The target is a surface antigen domain-containing protein from Cupriavidus.

Target sequence: MNRRYRILHALACSAAMLAGAMSAGPAVAYFDHYLGGTIVGTLTQDQLTALTDVFRRTLEQGADGARMPFRLPPDARERQVEGSFTPLQSRRDHGDRCRQLRSEFRRAGETEAWTGWYCKEKDGSWKSRKLPK

Starting minibinder sequence: MSPIEAFIKQYDPSGQKIARVLFKYYLKAYKKTDSSEKAFKAGLKLAKKDPEFKEALKAPGGKEALKEIVKDGIILVQLIPEPAEQ

Backbone model:
Amino acid sequence: MNRRYRILHALACSAAMLAGAMSAGPAVAYFDHYLGGTIVGTLTQDQLTALTDVFRRTLEQGADGARMPFRLPPDARERQVEGSFTPLQSRRDHGDRCRQLRSEFRRAGETEAWTGWYCKEKDGSWKSRKLPK
Amino acid sequence: MSPIEAFIKQYDPSGQKIARVLFKYYLKAYKKTDSSEKAFKAGLKLAKKDPEFKEALKAPGGKEALKEIVKDGIILVQLIPEPAEQ
Repeated sequence: MNRRYRILHALACSAAMLAGAMSAGPAVAYFDHYLGGTIVGTLTQDQLTALTDVFRRTLEQGADGARMPFRLPPDARERQVEGSFTPLQSRRDHGDRCRQLRSEFRRAGETEAWTGWYCKEKDGSWKSRKLPK
Repeated sequence: MSPIEAFIKQYDPSGQKIARVLFKYYLKAYKKTDSSEKAFKAGLKLAKKDPEFKEALKAPGGKEALKEIVKDGIILVQLIPEPAEQ
């Protein structure tokens, strides 16, 4: 299963359910789990890998206030994902380098954004951390 | 919808069960640490002991689903902010 079972499981799980979806409003609402509520939660592995590379580079090298745009490889439906990472501020927490990052995503008319803190751990990786504003 | 719920919803019922148990333990572990990767790894270790998780793994394709959930889930939790968005 090379696409996280999404395509196959959606077709298999929805085999009994998809029959009415194409022409009826209630059937469309019934299948809302395939619409996705977030872009980042439904990225392919190739898209997540590419995003992680940009994420790490932005946190390592990006200037506070500098928007780092990105475009990810298309998914199996040929959907382009675009967005940006913007470091907003930097501080130390328990000796670790930490950065507040705004993340913005866009795909096929969907958009999402959030802001969070990430800190460089002793192993060199960046991880989410809850810091006071 | 949270990014974690959207991630879970893309799997079939057995894969959703695998992911839901994993993220249940992830969120519990996250309360004890501020590292998403450490919380995810701890959550996976605990989930592997959970009978509901073990049963879901027996479904056809369950082991393959787990591999994908772990590979993509550990990336996802590092990118999203705190679990308060649940």

All structures and outcomes described here are computed predictions of the interface, not laboratory measurements.

The first variant carries the replacements E37D in helix 3 and D72R in helix 5, and is predicted to bind the target far more strongly than the starting design. Binder D72 forms a salt bridge with target R4 and lies against L48; in a shifted pose, R72 hydrogen-bonds to the backbone of target L43 and packs against Q45 and L48. Arginine's long chain and hydrogen-bond donors plausibly suit this site. Binder D37, meanwhile, lacks the salt bridge that E37 makes with target K127. Neither replacement can be credited alone, and both are carried forward in the current lead.

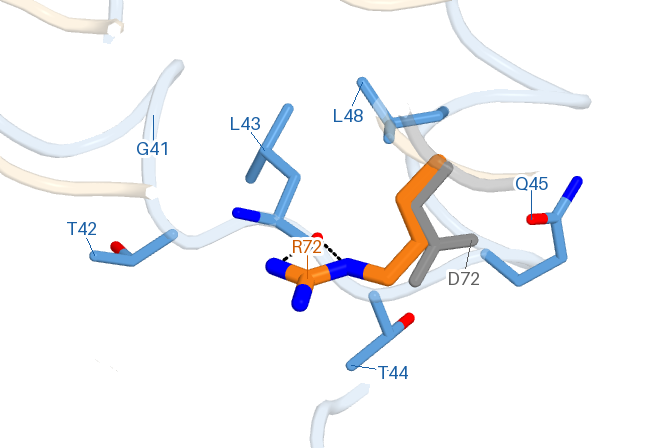
D72R near target L43, Q45 and L48, with the old binder laid onto the new pose, the old side chain gray, the new one orange and target residues blue. Dashes in these pictures mark polar contacts in a single prediction; the discussion ignores those that don't recur across predictions.

In terms of predicted binding, L76K in helix 5 with I80L in the following loop makes the binder far inferior to the current lead. In the lead, L76 rests on target V40, while I80 only grazes target V40, W114, Y118 and S128. The variant cannot be placed on the target with confidence. A charge beside nonpolar V40 is a plausible cause, although I80L may contribute.

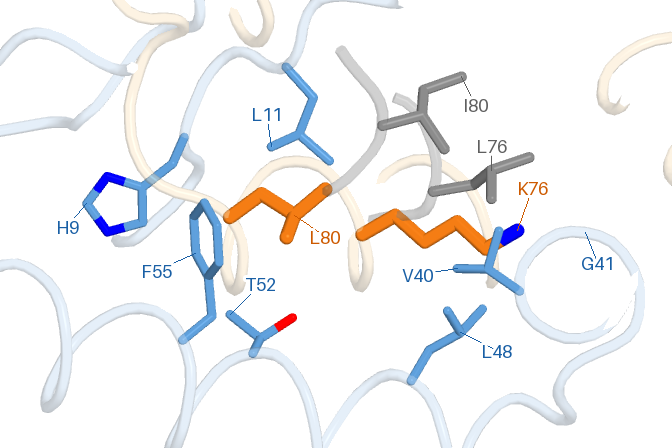
L76K and I80L near target V40, G41 and L48, with the variant laid onto the earlier design's pose.

For the binder carrying L76A alone, the modelled association is strongly disfavored relative to the current lead. The leucine that meets target V40 shrinks to a methyl group, and no reliable pose emerges. Since alanine adds no charge, the result suggests that this position needs hydrophobic bulk, either to cover the target or to support the binder's own fold.

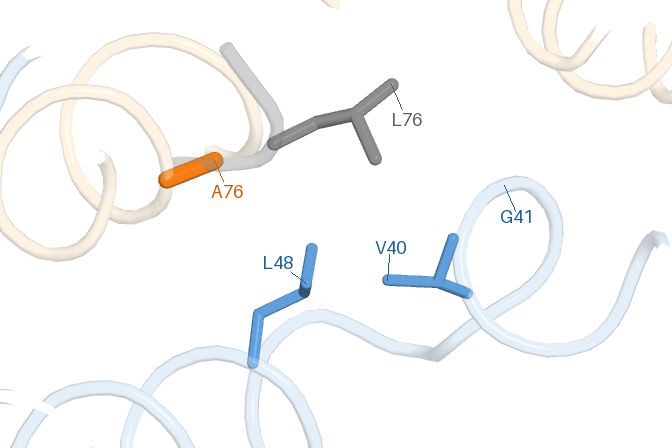
L76A near target V40, G41 and L48, with the variant laid onto the earlier design's pose.

With L79K in helix 5, predicted binding falls sharply against the current lead. Binder L79 packs against target L51 and F55 and makes a backbone hydrogen bond to target Y118, whereas the lysine variant has no well-defined binding mode. Burying an ammonium group against leucine and phenylalanine would strip away its water with little compensation, which likely explains the loss.

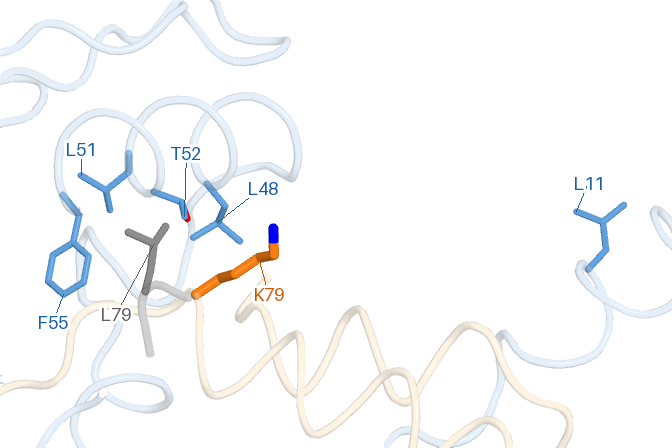
L79K beside target L48, L51, T52 and F55.

The I75Q variant, also altered in helix 5, is predicted to bind about as strongly as the current lead. Glutamine retains isoleucine's packing against target L48 and adds hydrogen bonds to target Q45 and T49. As the pose moves, binder Y11 and K71 meet target Y5 and Q45, respectively, but binder P3 leaves target V40. The new hydrogen bonds may merely replace bonds to water. The lead keeps I75.

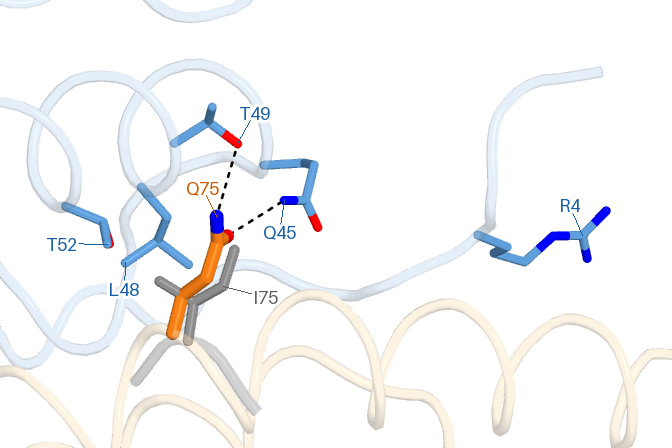
I75Q beside target Q45, L48 and T49.

Together, P81E and P83S in the C-terminal loop make the binder inferior to the current lead in computed binding. Binder P81 lies against target W114, and P83 has no stable partner. In the variant's altered pose, E81 only brushes target Y34 and S128, S83 skims target Y34, and binder I4 meets target F31. Lost packing between proline and tryptophan, a more flexible loop, or both could be responsible. Both prolines stay.

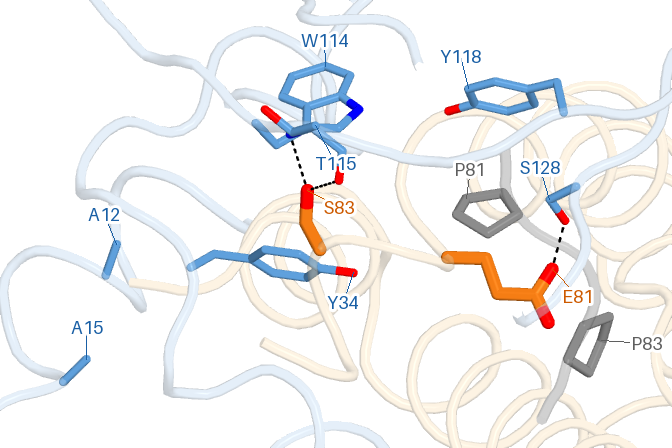
P81E and P83S with target Y34, W114 and S128.

For the binder carrying I80F in the same loop, the predicted association is favored over the current lead. Where isoleucine makes only glancing contact, phenylalanine packs against target V40, L51, F105 and W114, apparently filling a hydrophobic pocket with its larger, flat ring. The pose adjusts so that binder D34 and D37 form salt bridges with target K130 and K127, respectively, while binder P81 leaves target W114. This variant becomes the current lead.

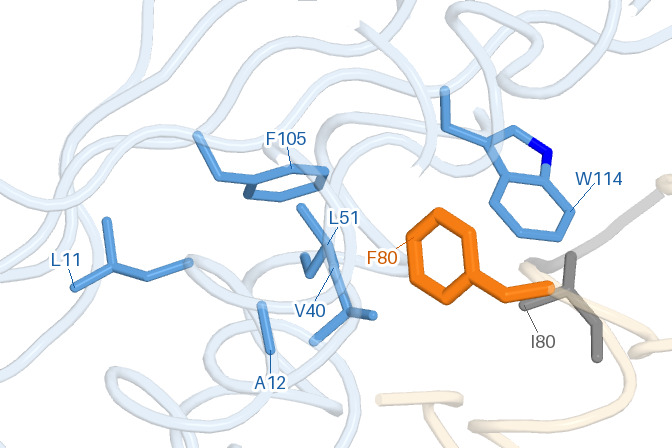
I80F among target V40, L51, F105 and W114.

With F80W on the binder, expected binding is far below that of the current lead. Tryptophan still touches target V40 and W114 but loses L51 and F105, suggesting that its double ring is too large to sit where phenylalanine does. The displaced binder gains hydrogen bonds elsewhere, including one from its S36 to target S128, but loses the salt bridge between its D34 and target K130.

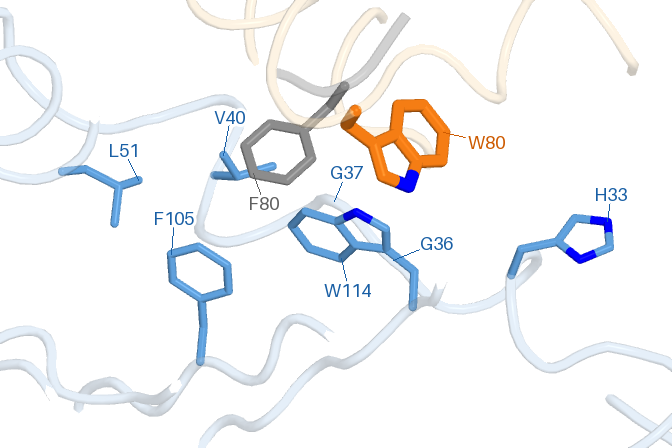
F80W with target V40, L51, F105 and W114.

The variant combining R72W and L79Y in helix 5 is predicted to bind far less strongly than the current lead. In the lead, R72 hydrogen-bonds to target L43 and Q45 through backbone groups, and L79 sits against target L51 and F55. No dependable pose is found for the variant. Tryptophan probably cannot reproduce arginine's hydrogen bonds, and tyrosine brings bulk and a hydroxyl to a nonpolar patch, but their effects cannot be separated.

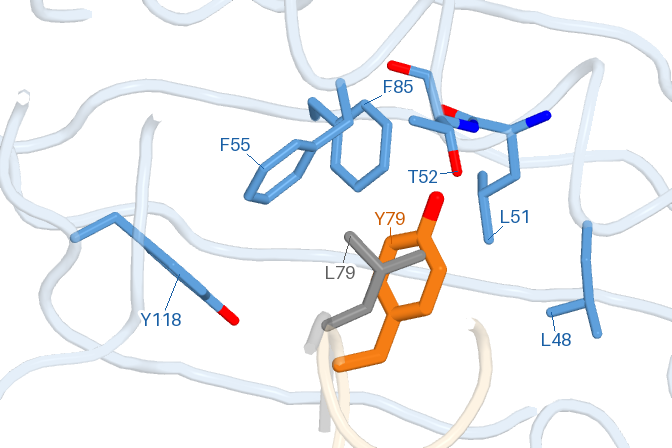
L79Y near target L51, F55 and Y118, with the variant laid onto the earlier design's pose.

In modelled binding, Q10S in helix 1 with K71R in helix 5 leaves the binder far inferior to the current lead. Binder Q10 hydrogen-bonds to the backbone of target G41 and packs against T42; serine, presumably too short to do so, only grazes target H33, Y34 and G41. Binder R71 meets target Q45 more fully than K71 does, but the pose shifts, separating binder F80 from target L51 and binder D34 from target K130. Either replacement could drive this movement.

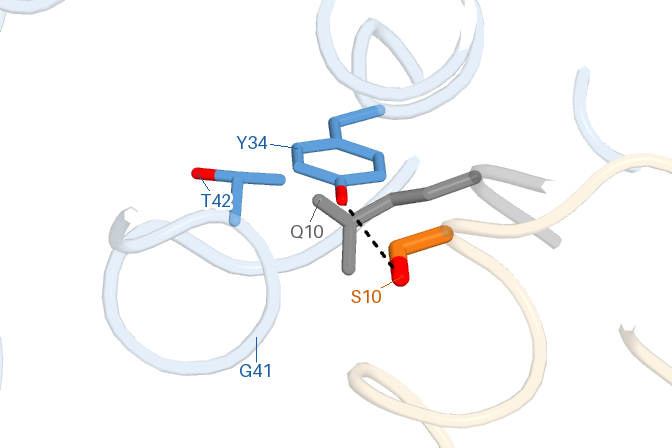
Q10S beside target Y34, G41 and T42.

For the binder carrying F80Y, the computed association is strongly disfavored relative to the current lead. Of the target residues around phenylalanine, tyrosine keeps W114 and loses V40, L51 and F105 as the binder moves. The only chemical difference is a hydroxyl, so the pocket probably lacks the room or the polar partner to accept it.

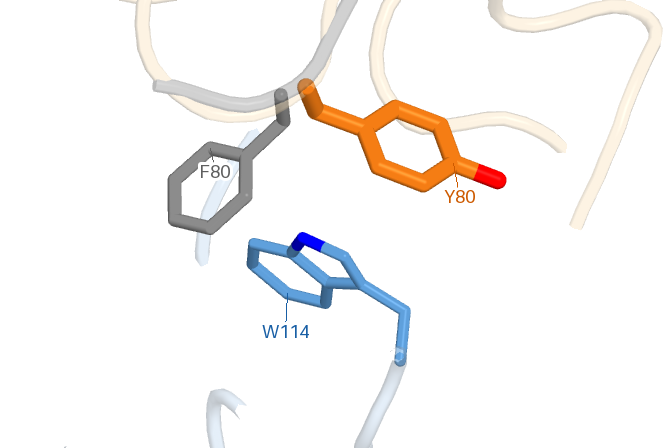
F80Y beside target W114, with the old binder laid onto the new pose.

With A6L in helix 1, predicted binding drops steeply against the current lead. Alanine fits against target T38, whereas leucine finds no lasting contact. The repositioned binder also loses the packing of its P3, Q10 and F80 against target V40, T42 and L51, respectively. Helix 1 seems to approach the target too closely here to admit a larger side chain.

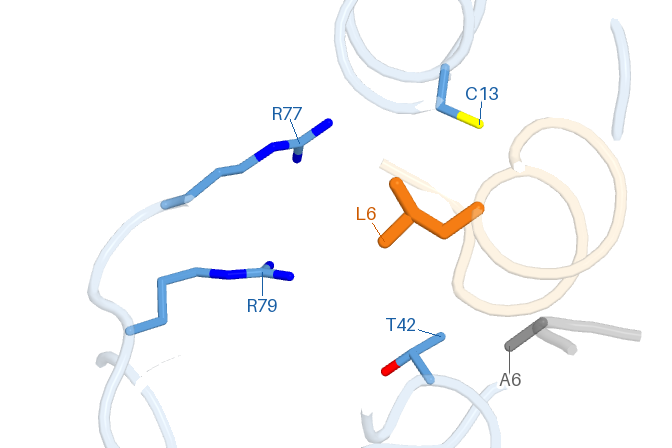
A6L with target C13, T42, R77 and R79, with the old binder laid onto the new pose.

The P3S variant, altered near the start of helix 1, is expected to bind less strongly than the current lead. The proline ring rests on target G37 and V40, while serine makes no consistent contact and the pose changes. A small polar side chain is probably a poor substitute for that nonpolar surface.

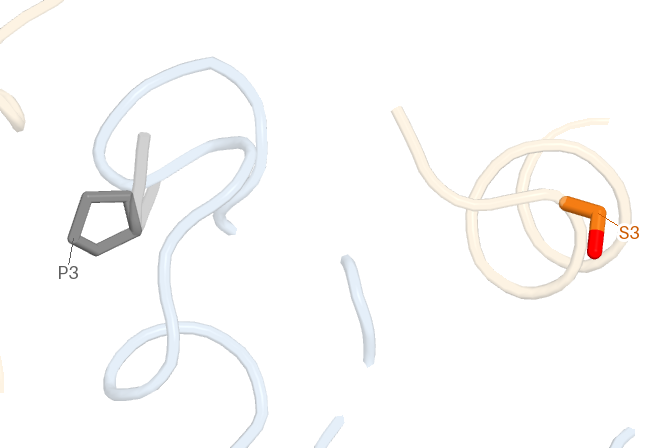
P3S, with the old binder laid onto the new pose and no target residue close enough to be drawn.

Pairing D37Y in helix 3 with L76T in helix 5 makes the binder far inferior to the current lead in predicted binding. In the lead, D37 forms a salt bridge with target K127, and L76 lightly touches target V40 and G41. Neither new residue holds a contact in the shifted pose, and binder D34 loses its salt bridge with target K130. The lost charge may matter, and the result also fits a need for leucine's hydrophobic bulk, though the light contacts of L76 do little to explain that need.

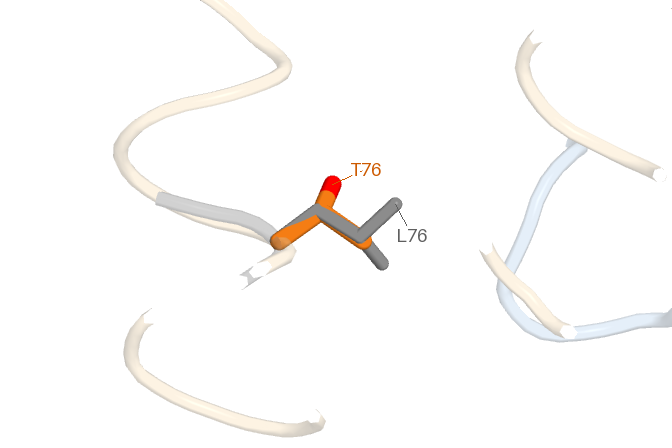
L76T, with the old binder laid onto the new pose and no target residue near enough to be shown.

For the binder carrying P3I in helix 1 and S14P in helix 2, the modelled association is on par with the current lead. Isoleucine keeps proline's contact with target V40 and trades target G37 for W114, while binder position 14 has no stable contact before or after. The pose shifts, and the backbone of target G41 hydrogen-bonds to binder R72 in place of Q10. Position 3 thus appears to tolerate another nonpolar residue, but neither replacement is retained.

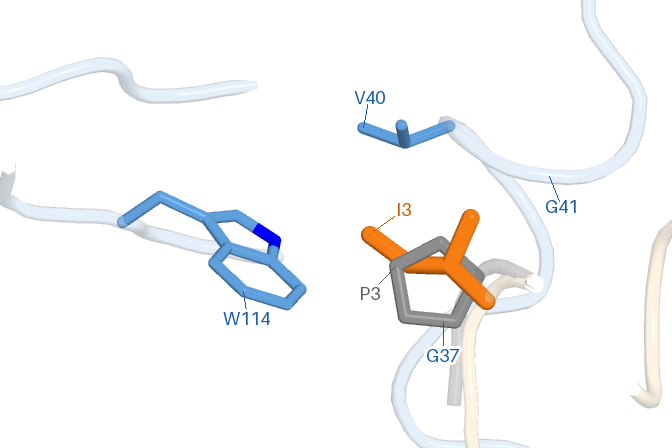
P3I near target G37, V40 and W114, with the old binder laid onto the new pose.

With L79F in helix 5 and E85D in the C-terminal loop, computed binding is well below that of the current lead, a large loss. Phenylalanine keeps leucine's contacts with target L51 and F55 and adds target T52 and F85, but the backbone hydrogen bond to target Y118 disappears. Binder D34 also leaves target K130, and binder R72 no longer packs against target Q45. Binder position 85 has no steady contact in either form, so displacement by the bulkier ring is the likelier cause, though it is not isolated.

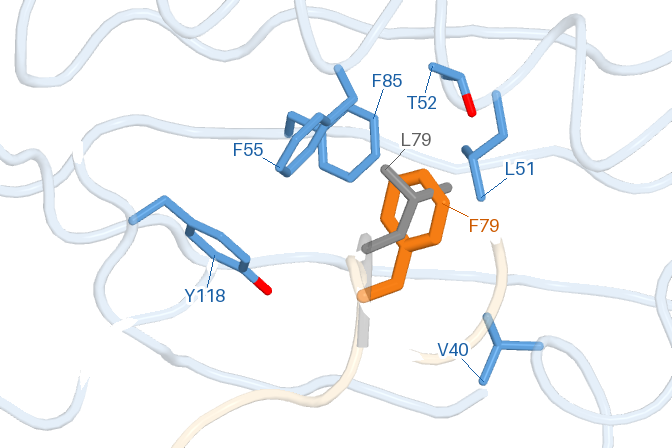
L79F among target L51, T52, F55, F85 and Y118, with the old binder laid onto the new pose.

The best design overall carries E37D, D72R and I80F. Its interface is modelled with confidence, and it is predicted to bind far more strongly than the starting design.

Final sequence: MSPIEAFIKQYDPSGQKIARVLFKYYLKAYKKTDSSDKAFKAGLKLAKKDPEFKEALKAPGGKEALKEIVKRGIILVQLFPEPAEQ

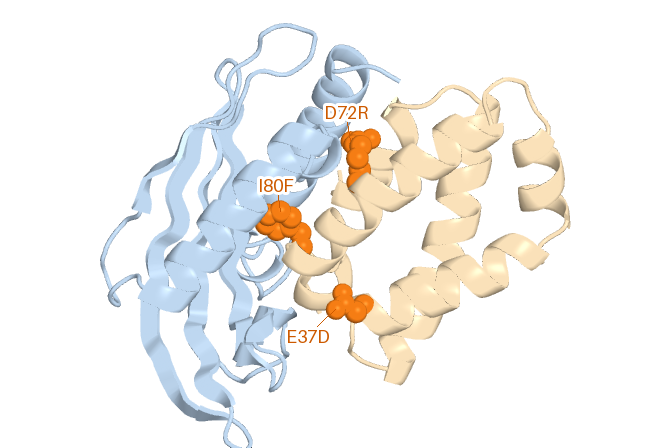
The whole final complex, with the target pale blue, the binder pale orange and the side chains that differ from the start as orange spheres.

Against this target, the predictions favor a closely fitted hydrophobic center on binder helix 5 and the following loop. It comprises phenylalanine at 80 for the pocket of target V40, L51, F105 and W114, leucine at 79 against target L51 and F55, and leucine at 76 near target V40. Binder position 75 covers target L48 with either isoleucine or glutamine. On helix 1, the favored residues are a nonpolar one at 3 against target V40 and a small one at 6 against target T38.

Around this center, the favored design hydrogen-bonds to the target backbone through binder Q10 and R72, and pairs binder D34 and D37 with target K130 and K127, although none of these polar positions is tested alone. The predictions argue against tryptophan or tyrosine at binder position 80, leucine at 6, serine at 3, alanine at 76 and lysine at 79. Paired replacements also caution against polar residues at 76, aromatic residues at 79 and removal of the prolines in the C-terminal loop.